# Side-chain swaps in a minibinder against a DUF559 domain-containing protein

The target was a DUF559 domain-containing protein from Patulibacter, possibly a single domain of it.

Target sequence: MHRTASEFERQLLTLVREHGLPLPLVNEIVLGFEVDFLWPDAGLVVEADGERWHAGDDRRRRDRQRDAALVAAGLTVLRIGWHQLTETPLTLVEQLRARLLPSSGLRRA

Starting minibinder: NPELERRFDPEIISARLGGVARGIPQGETLSRAKAQVQRILAEDGSRLSRRFIRSLNILLRILDHGIRDEAAKAAAQ

In silico complex, binder last:
């Protein structure tokens, strides 16, 4: 199994589809930033969390500035690592469902 | 600059909205940003690409959520 951005995207979309969740927009430009996954009506952004050490402070600062802008616009930013996607996928599904379908009072769990 | 306003680059418009969101209290800022996007669509829509119109409509959906979210937070406290 190759852990690439494209493979993360493919596996997340498969998981979302298999569990009947709304499909996201992928690699969309939002407030001047490219985001990995976007549910605009739910105000949710999902980012694939990097597995590698980042090269420097400039990257971390840009990430913080980006997140602040997205949050200021009312978006929630959720960072998902490979572990969550591959080892605890049902927990991830419930996190997404809670954010994507919060008015579903008929849901058992 | 009036004549050039109709030739907005989608990434420039999105970046301007992002800069505003970063530096200003959200309620009034998001409503003004929404009004600006609506004005661009109404006044310049026939001169915009389908891709740009799609991006602006996505921004409207995001701004609508953000406005509702701010209103809900204000009502809670």
């Amino acid at each position: 199994m190759h852990r690439t951005a494209s493979e993360f995207e493919r596996q997340l979309l498969t998981l979302v589809r298999e569990h009947g969740l709304p499909l996201p927009l992928v690699n969309e430009i939002v407030l001047g930033f490219e985001v990995d996954f976007l549910w605009p009506d739910a105000g949710l952004v999902v980012e694939a969390d990097g597995e590698r050490w980042h090269a420097g402070d400039d990257r971390r600062r840009r990430d913080r500035q980006r997140d602040a802008a997205l949050v200021a616009a009312g978006l929630t930013v959720l960072r998902i690592g490979w572990h969550q996607l591959t080892e605890t996928p049902l927990t991830l599904v419930e996190q997404l469902r809670a954010r994507l379908l919060p008015s579903s009072g008929l849901r058992r769990a | 600059n009036p004549e050039l306003e109709r030739r907005f680059d989608p990434e420039i418009i999105s970046a301007r909205l992002g800069g505003v969101a970063r530096g200003i209290p959200q309620g009034e800022t998001l409503s003004r940003a929404k009004a600006q996007v609506q004005r661009i669509l109404a006044e310049d829509g026939s001169r915009l690409s389908r891709r740009f119109i799609r991006s602006l409509n996505i921004l409207l959906r995001i701004l609508d959520h953000g406005i509702r979210d701010e209103a809900a937070k204000a009502a809670a406290q």

All structures and binding effects described here were predicted by computation, and none was measured.

1. The first candidate made the swaps L30M and L59M in the starting design, which served as the template, meaning the best design so far. Predicted binding was essentially unchanged, and neither swap was kept. On binder helix 2, Leu30 had rested against target Ala73, whereas Met30 only grazed Ala72, Ala73 and Gly74. On helix 3, Met59 made fuller contact with target Leu31 than Leu59 had. Both swaps preserved hydrophobic character, and a small loss may have offset a small gain.

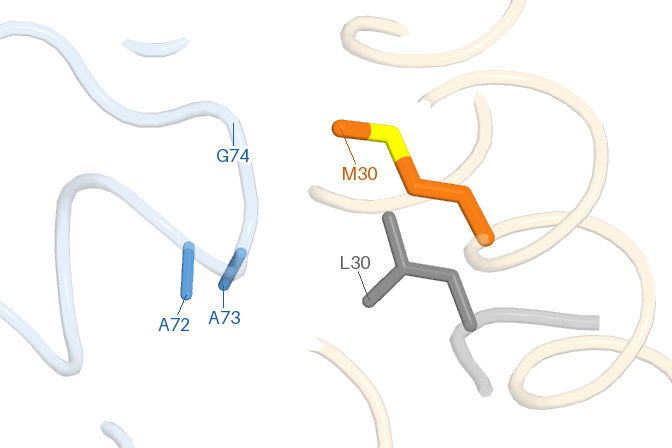
L30M beside target Ala72, Ala73 and Gly74, with the old side chain in gray, the new one in orange and target residues in blue. Each close-up shows one of several predicted models, with close polar atoms joined by dashes; the text counts only contacts that most of the models share.

2. S14R and L17I were introduced together on binder helix 1. Predicted affinity was higher, and this candidate became the template. Arg14 kept the serine's hydrogen bond to the backbone of target Leu31 and its packing there, while also reaching Phe33 and Ala69. Binder Leu17 had only brushed target Leu31, but Ile17 settled against Ala72 and Ala73. Arginine's long stem and isoleucine's branched side chain probably covered more nonpolar surface, though their contributions could not be separated.

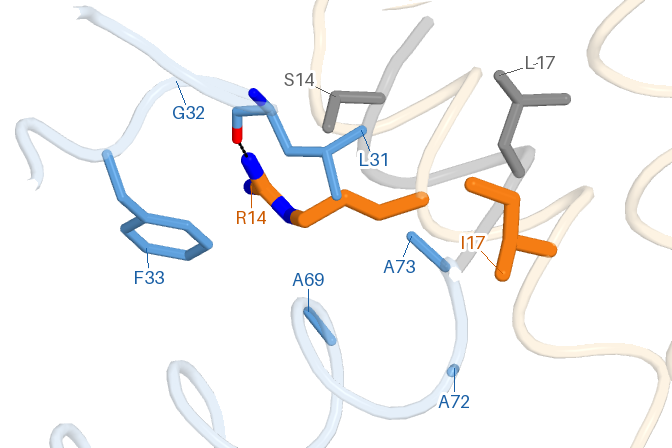
S14R and L17I near target Leu31, Phe33, Ala69, Ala72 and Ala73, with the old binder laid onto the new pose.

3. The next candidate paired L30Q on helix 2 with I62D on helix 3. By the model it was far less likely to bind, so the template stayed. No reliable docking arrangement emerged. In the template, Leu30 touched target Ala73, and Ile62 sat in a hydrophobic patch formed by target Val30, Leu38, Pro40 and Leu75. Burying a charged aspartate there would probably be costly, and the polar glutamine may have added to the loss.

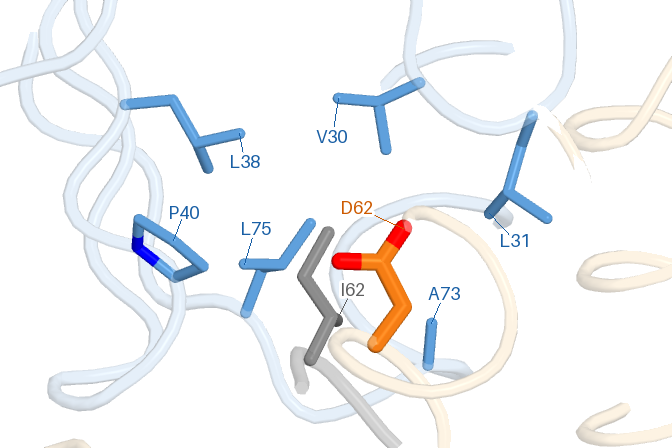
I62D among target Val30, Leu38, Pro40 and Leu75, with the variant laid onto the earlier design's pose.

4. L30R on helix 2 was combined with I58Q and R68K on helix 3. The predicted effect was strongly negative, and all were dropped. The model could not place this binder with confidence, leaving only the old contacts as a guide. Binder Leu30 had lain against target Ala73 and Ile58 against Leu25 and Glu28, while Arg68 had hydrogen-bonded to the backbone of Asp41. Putting polar groups at the packing positions was a plausible cause, but no swap was isolated.

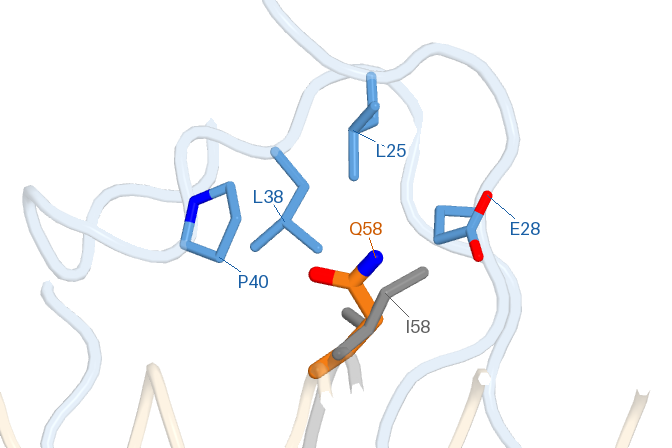
I58Q with target Leu25, Glu28, Leu38 and Pro40.

5. This candidate carried L30A and R61K. Predicted binding was much weaker, and the template was retained. On helix 3, Lys61 reproduced the arginine's contact with target Pro40 and its salt bridge to Asp41. Ala30, however, no longer reached target Ala73. Elsewhere, binder Pro10 lost target Gly32, and both Ile17 and Gln26 lost their hold on target Ala72. This suggested that the bulk of Leu30 helped seat helices 1 and 2, although an effect of the lysine could not be excluded.

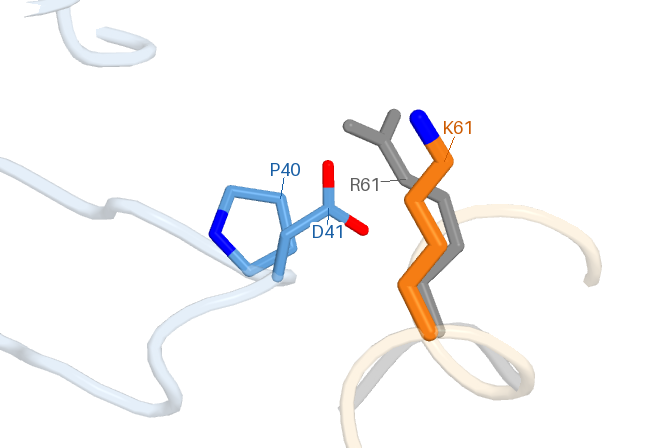
R61K beside target Pro40 and Asp41.

6. L59W was tried alone on helix 3. It lowered predicted affinity and was not kept. Leu59 had contacted target Leu31, and the larger tryptophan extended that contact to Val30 and Ala73. Meanwhile, binder Leu30 lost target Ala73 and Ile17 lost Ala72. The bulky ring seemed to win its contacts by displacing its neighbors, a reminder to judge a swap across the whole interface.

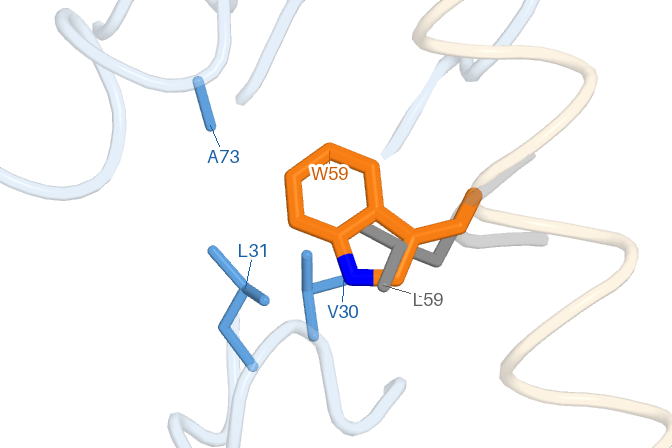
L59W with target Val30, Leu31 and Ala73.

7. R14Y and I17M on helix 1 came with S55G on helix 3. The predicted effect was negative, leaving the template in place. Binder Tyr14 gave up the arginine's contacts with target Leu31, Phe33 and Ala69, instead bonding to the backbone of Ala72 and lying against Ala72 and Ala73. Ile17 had occupied that surface, and Met17 found no lasting partner. Gly55 lost the serine's faint touch on target Glu28, while binder Pro10 and Leu59 came away from target Gly32 and Leu31. A looser grip around the Leu31 loop may explain the result.

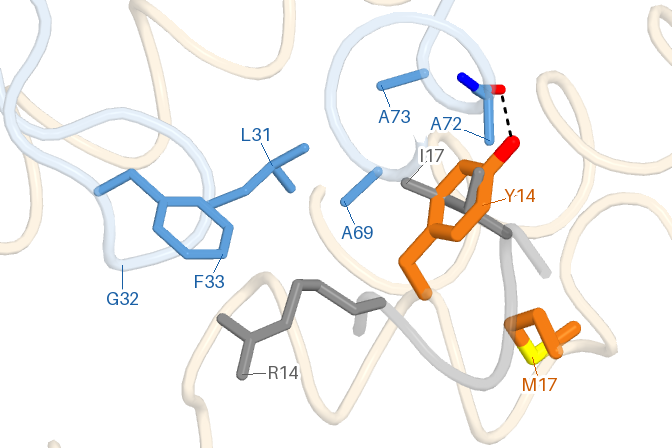
R14Y and I17M near target Leu31, Phe33, Ala69, Ala72 and Ala73.

8. A single swap, H65I, followed on helix 3. It made the candidate much less likely to bind, by the model, and was discarded. His65 had hydrogen-bonded to the backbone of target Asp41 and Ala42 and nestled against those residues and Gly43. With isoleucine, no dependable complex was predicted. Its side chain cannot form hydrogen bonds, so this site probably needed histidine's polar ring more than added hydrophobicity.

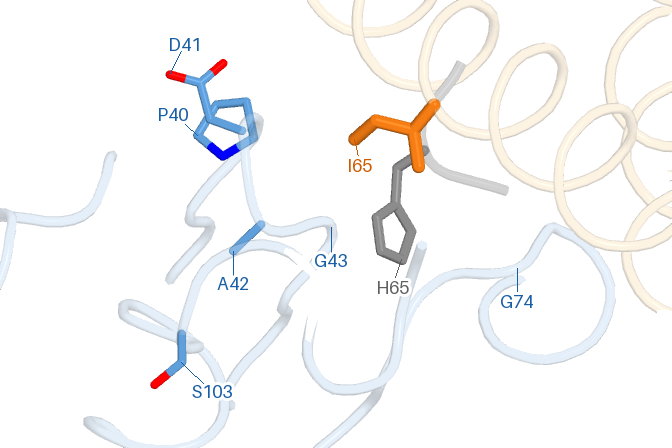
H65I with target residues including Asp41, Ala42 and Gly43.

9. L30E and I62Y were made together. Predicted affinity was far lower, and neither was carried forward. The binder's position was too uncertain to assign new contacts. Tyrosine may have been too large for the space Ile62 filled among target Val30, Leu38, Pro40 and Leu75. Glutamate also put a charge where Leu30 had met the methyl group of target Ala73, so either swap could have been responsible.

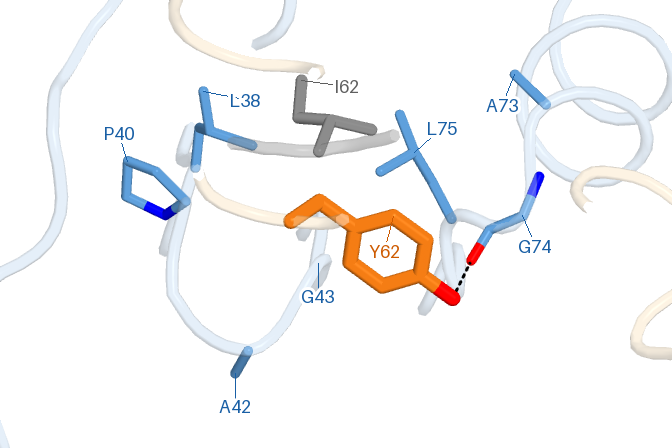
I62Y with target residues including Leu38, Pro40 and Leu75.

10. The next candidate combined P10I on helix 1, V20G in a loop and S55E on helix 3. Predicted binding was stronger, and all three entered the template. Pro10 had touched target Leu31 and Gly32, while Ile10 touched only Leu31. Binder position 20 had no persistent target contact before or after. Glu55 lay against target Ile29, where the shorter serine had merely skimmed Glu28. That added reach may have helped, as may removing a proline from a helix, but no swap could be credited alone.

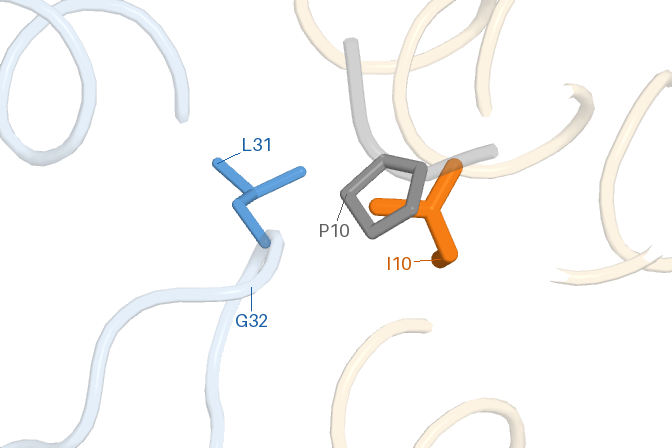
P10I beside target Leu31 and Gly32.

11. I17T on helix 1 was joined by R51D and I58V on helix 3. Their predicted effect was large and negative, and the template stood. The model found no convincing placement for the candidate. Previously, binder Ile17 had covered target Ala72 and Ala73, Ile58 had met Leu25 and Glu28, and Arg51 had lightly touched Ile29. Shrinking both isoleucines probably cost nonpolar packing, and Asp51 may have brought an unfavorable negative charge near target Glu28.

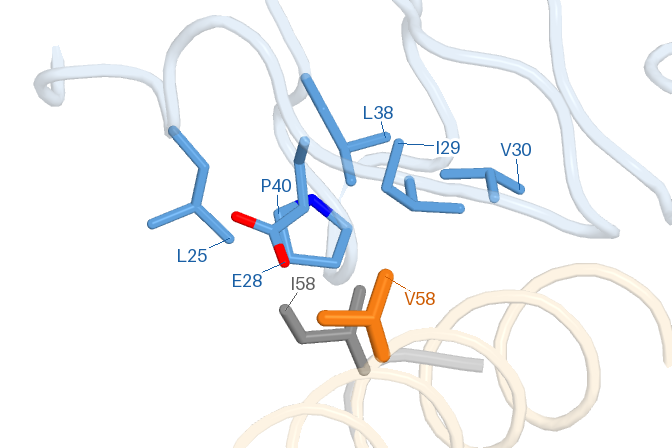
I58V near target Leu25, Glu28 and Ile29, with the variant laid onto the earlier design's pose.

12. This candidate contained R14M and R51V. Much weaker binding was predicted, and it was set aside. Met14 contacted target Leu31 and Ala69 but lacked the arginine's hydrogen bond to the Leu31 backbone and its contact with Phe33. Val51 lost the marginal contact with target Ile29. Methionine offers length without a side-chain hydrogen-bond donor, which could account for part of the drop. Both swaps also removed a positive charge, and their effects remained entangled.

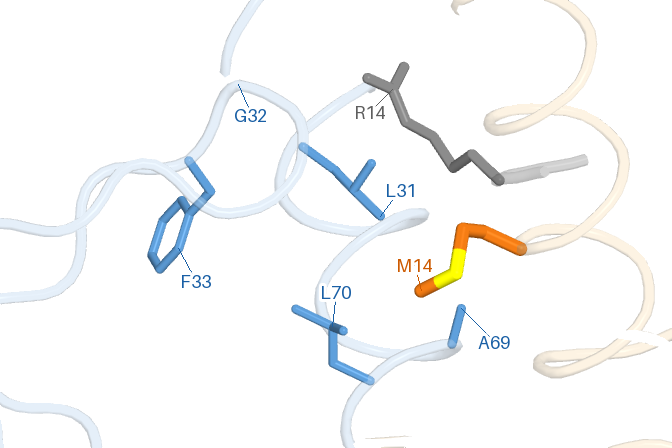
R14M with target residues including Leu31, Phe33 and Ala69.

13. D69R was made by itself on helix 3. The predicted effect was positive, and the candidate became the new template. Asp69 had made no stable contact, whereas Arg69 hydrogen-bonded to the backbone of target Gly74. Arginine is longer than aspartate and can donate to a backbone carbonyl. The new bond, perhaps aided by the charge reversal, apparently outweighed the loss of packing between binder His65 and target Asp41.

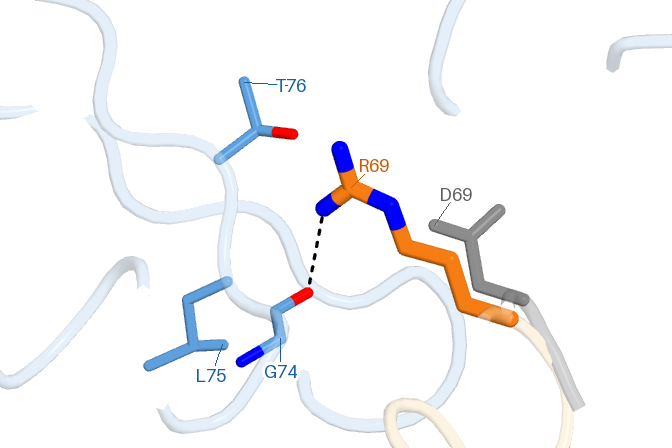
D69R beside target Gly74, Leu75 and Thr76.

14. L30H was paired with I62T. Predicted affinity fell sharply, so the template was unchanged. Binder Thr62 still touched target Pro40 and Leu75 but lost Val30 and Leu38. His30 replaced the leucine's packing against target Ala73 with a hydrogen bond to its backbone. Binder His65 regained its packing with target Asp41, while Ile17 lost Ala72. The gains seemingly could not make up for a partly vacated hydrophobic patch and reduced packing along the target helix.

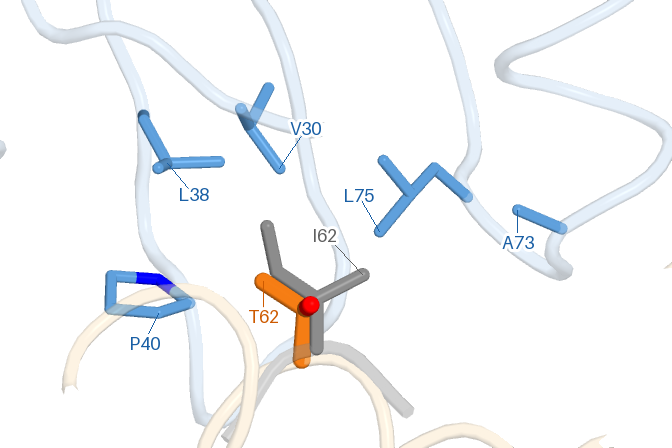
I62T among target Val30, Leu38, Pro40, Ala73 and Leu75.

15. Q26S, on helix 2, was the only swap in this candidate. By the model it was less likely to bind, and glutamine was retained. Gln26 had hydrogen-bonded to the backbone of target Ala72, while Ser26 made no sustained contact. Serine is also polar but was probably too short to span the gap.

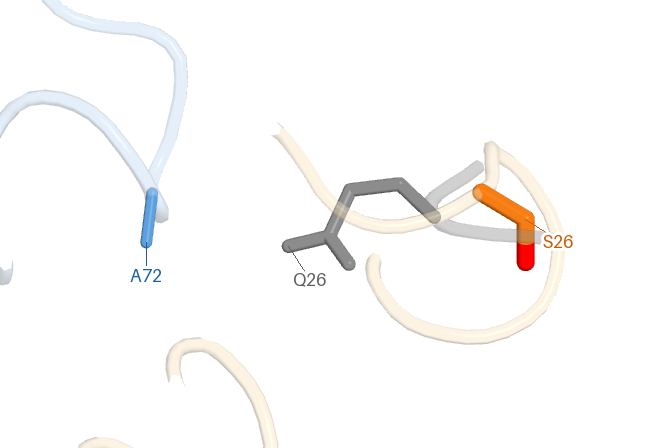
Q26S beside target Ala72.

16. R14E on helix 1 was combined with R54S on helix 3. Predicted binding was weaker, and neither swap was adopted. Glu14 lost the arginine's contacts with target Leu31, Phe33 and Ala69, including the backbone hydrogen bond, and Ser54 lost the salt bridge to target Glu28. The binder shifted, bringing its Asp9, Ile12 and Ile13 against target Leu31, while Ile17 left target Ala73 and Gln26 lost its bond to Ala72. The two arginines may together have helped hold the earlier orientation.

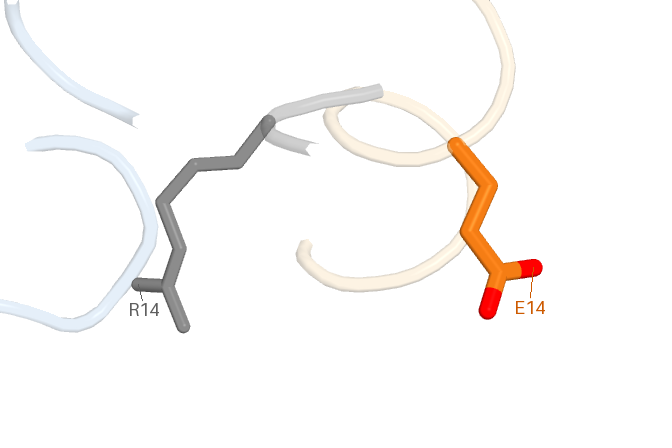
R14E with the old binder laid onto the new pose and no target residue close enough to be drawn.

The best design overall was candidate 13, carrying P10I, S14R, L17I, V20G, S55E and D69R. Its predicted binding was far stronger than that of the starting design, and its interface was modelled with confidence.

Final sequence: NPELERRFDIEIIRARIGGGARGIPQGETLSRAKAQVQRILAEDGSRLSRRFIRELNILLRILDHGIRREAAKAAAQ

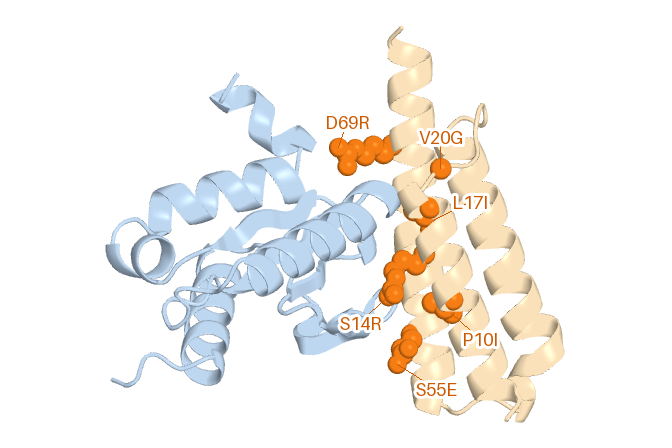
The whole final complex, with the target in pale blue, the binder in pale orange and side chains that differ from the start as orange spheres.

Against this target, the predictions favored a core of medium-sized hydrophobic side chains. Binder Ile62 filled the patch of target Val30, Leu38, Pro40 and Leu75, and Ile58 lay against Leu25 and Glu28. Binder Ile10 and Leu59 met target Leu31, while Ile17 and Leu30 covered the helical surface at target Ala72 and Ala73. Methionine was tolerated at binder positions 30 and 59 when introduced at both together.

Around that core, the predictions favored polar side chains able to reach the target's backbone: binder Arg14 to Leu31, Gln26 to Ala72, His65 to Asp41 and Arg69 to Gly74. Single swaps supported the choices at 26, 65 and 69 most directly. Binder Arg54 and Arg61 supplied positive partners for target Glu28 and Asp41, and Glu55 reached target Ile29.

The predictions disfavored tryptophan at binder position 59, serine at 26 and isoleucine at 65. On the less direct evidence of combined swaps, they also argued against small, polar or charged residues at 30, polar or oversized residues at 62, and replacing Arg14, Ile17 or Ile58. Overall, they favored extending the binder's reach at the edges of the interface while preserving its hydrophobic core.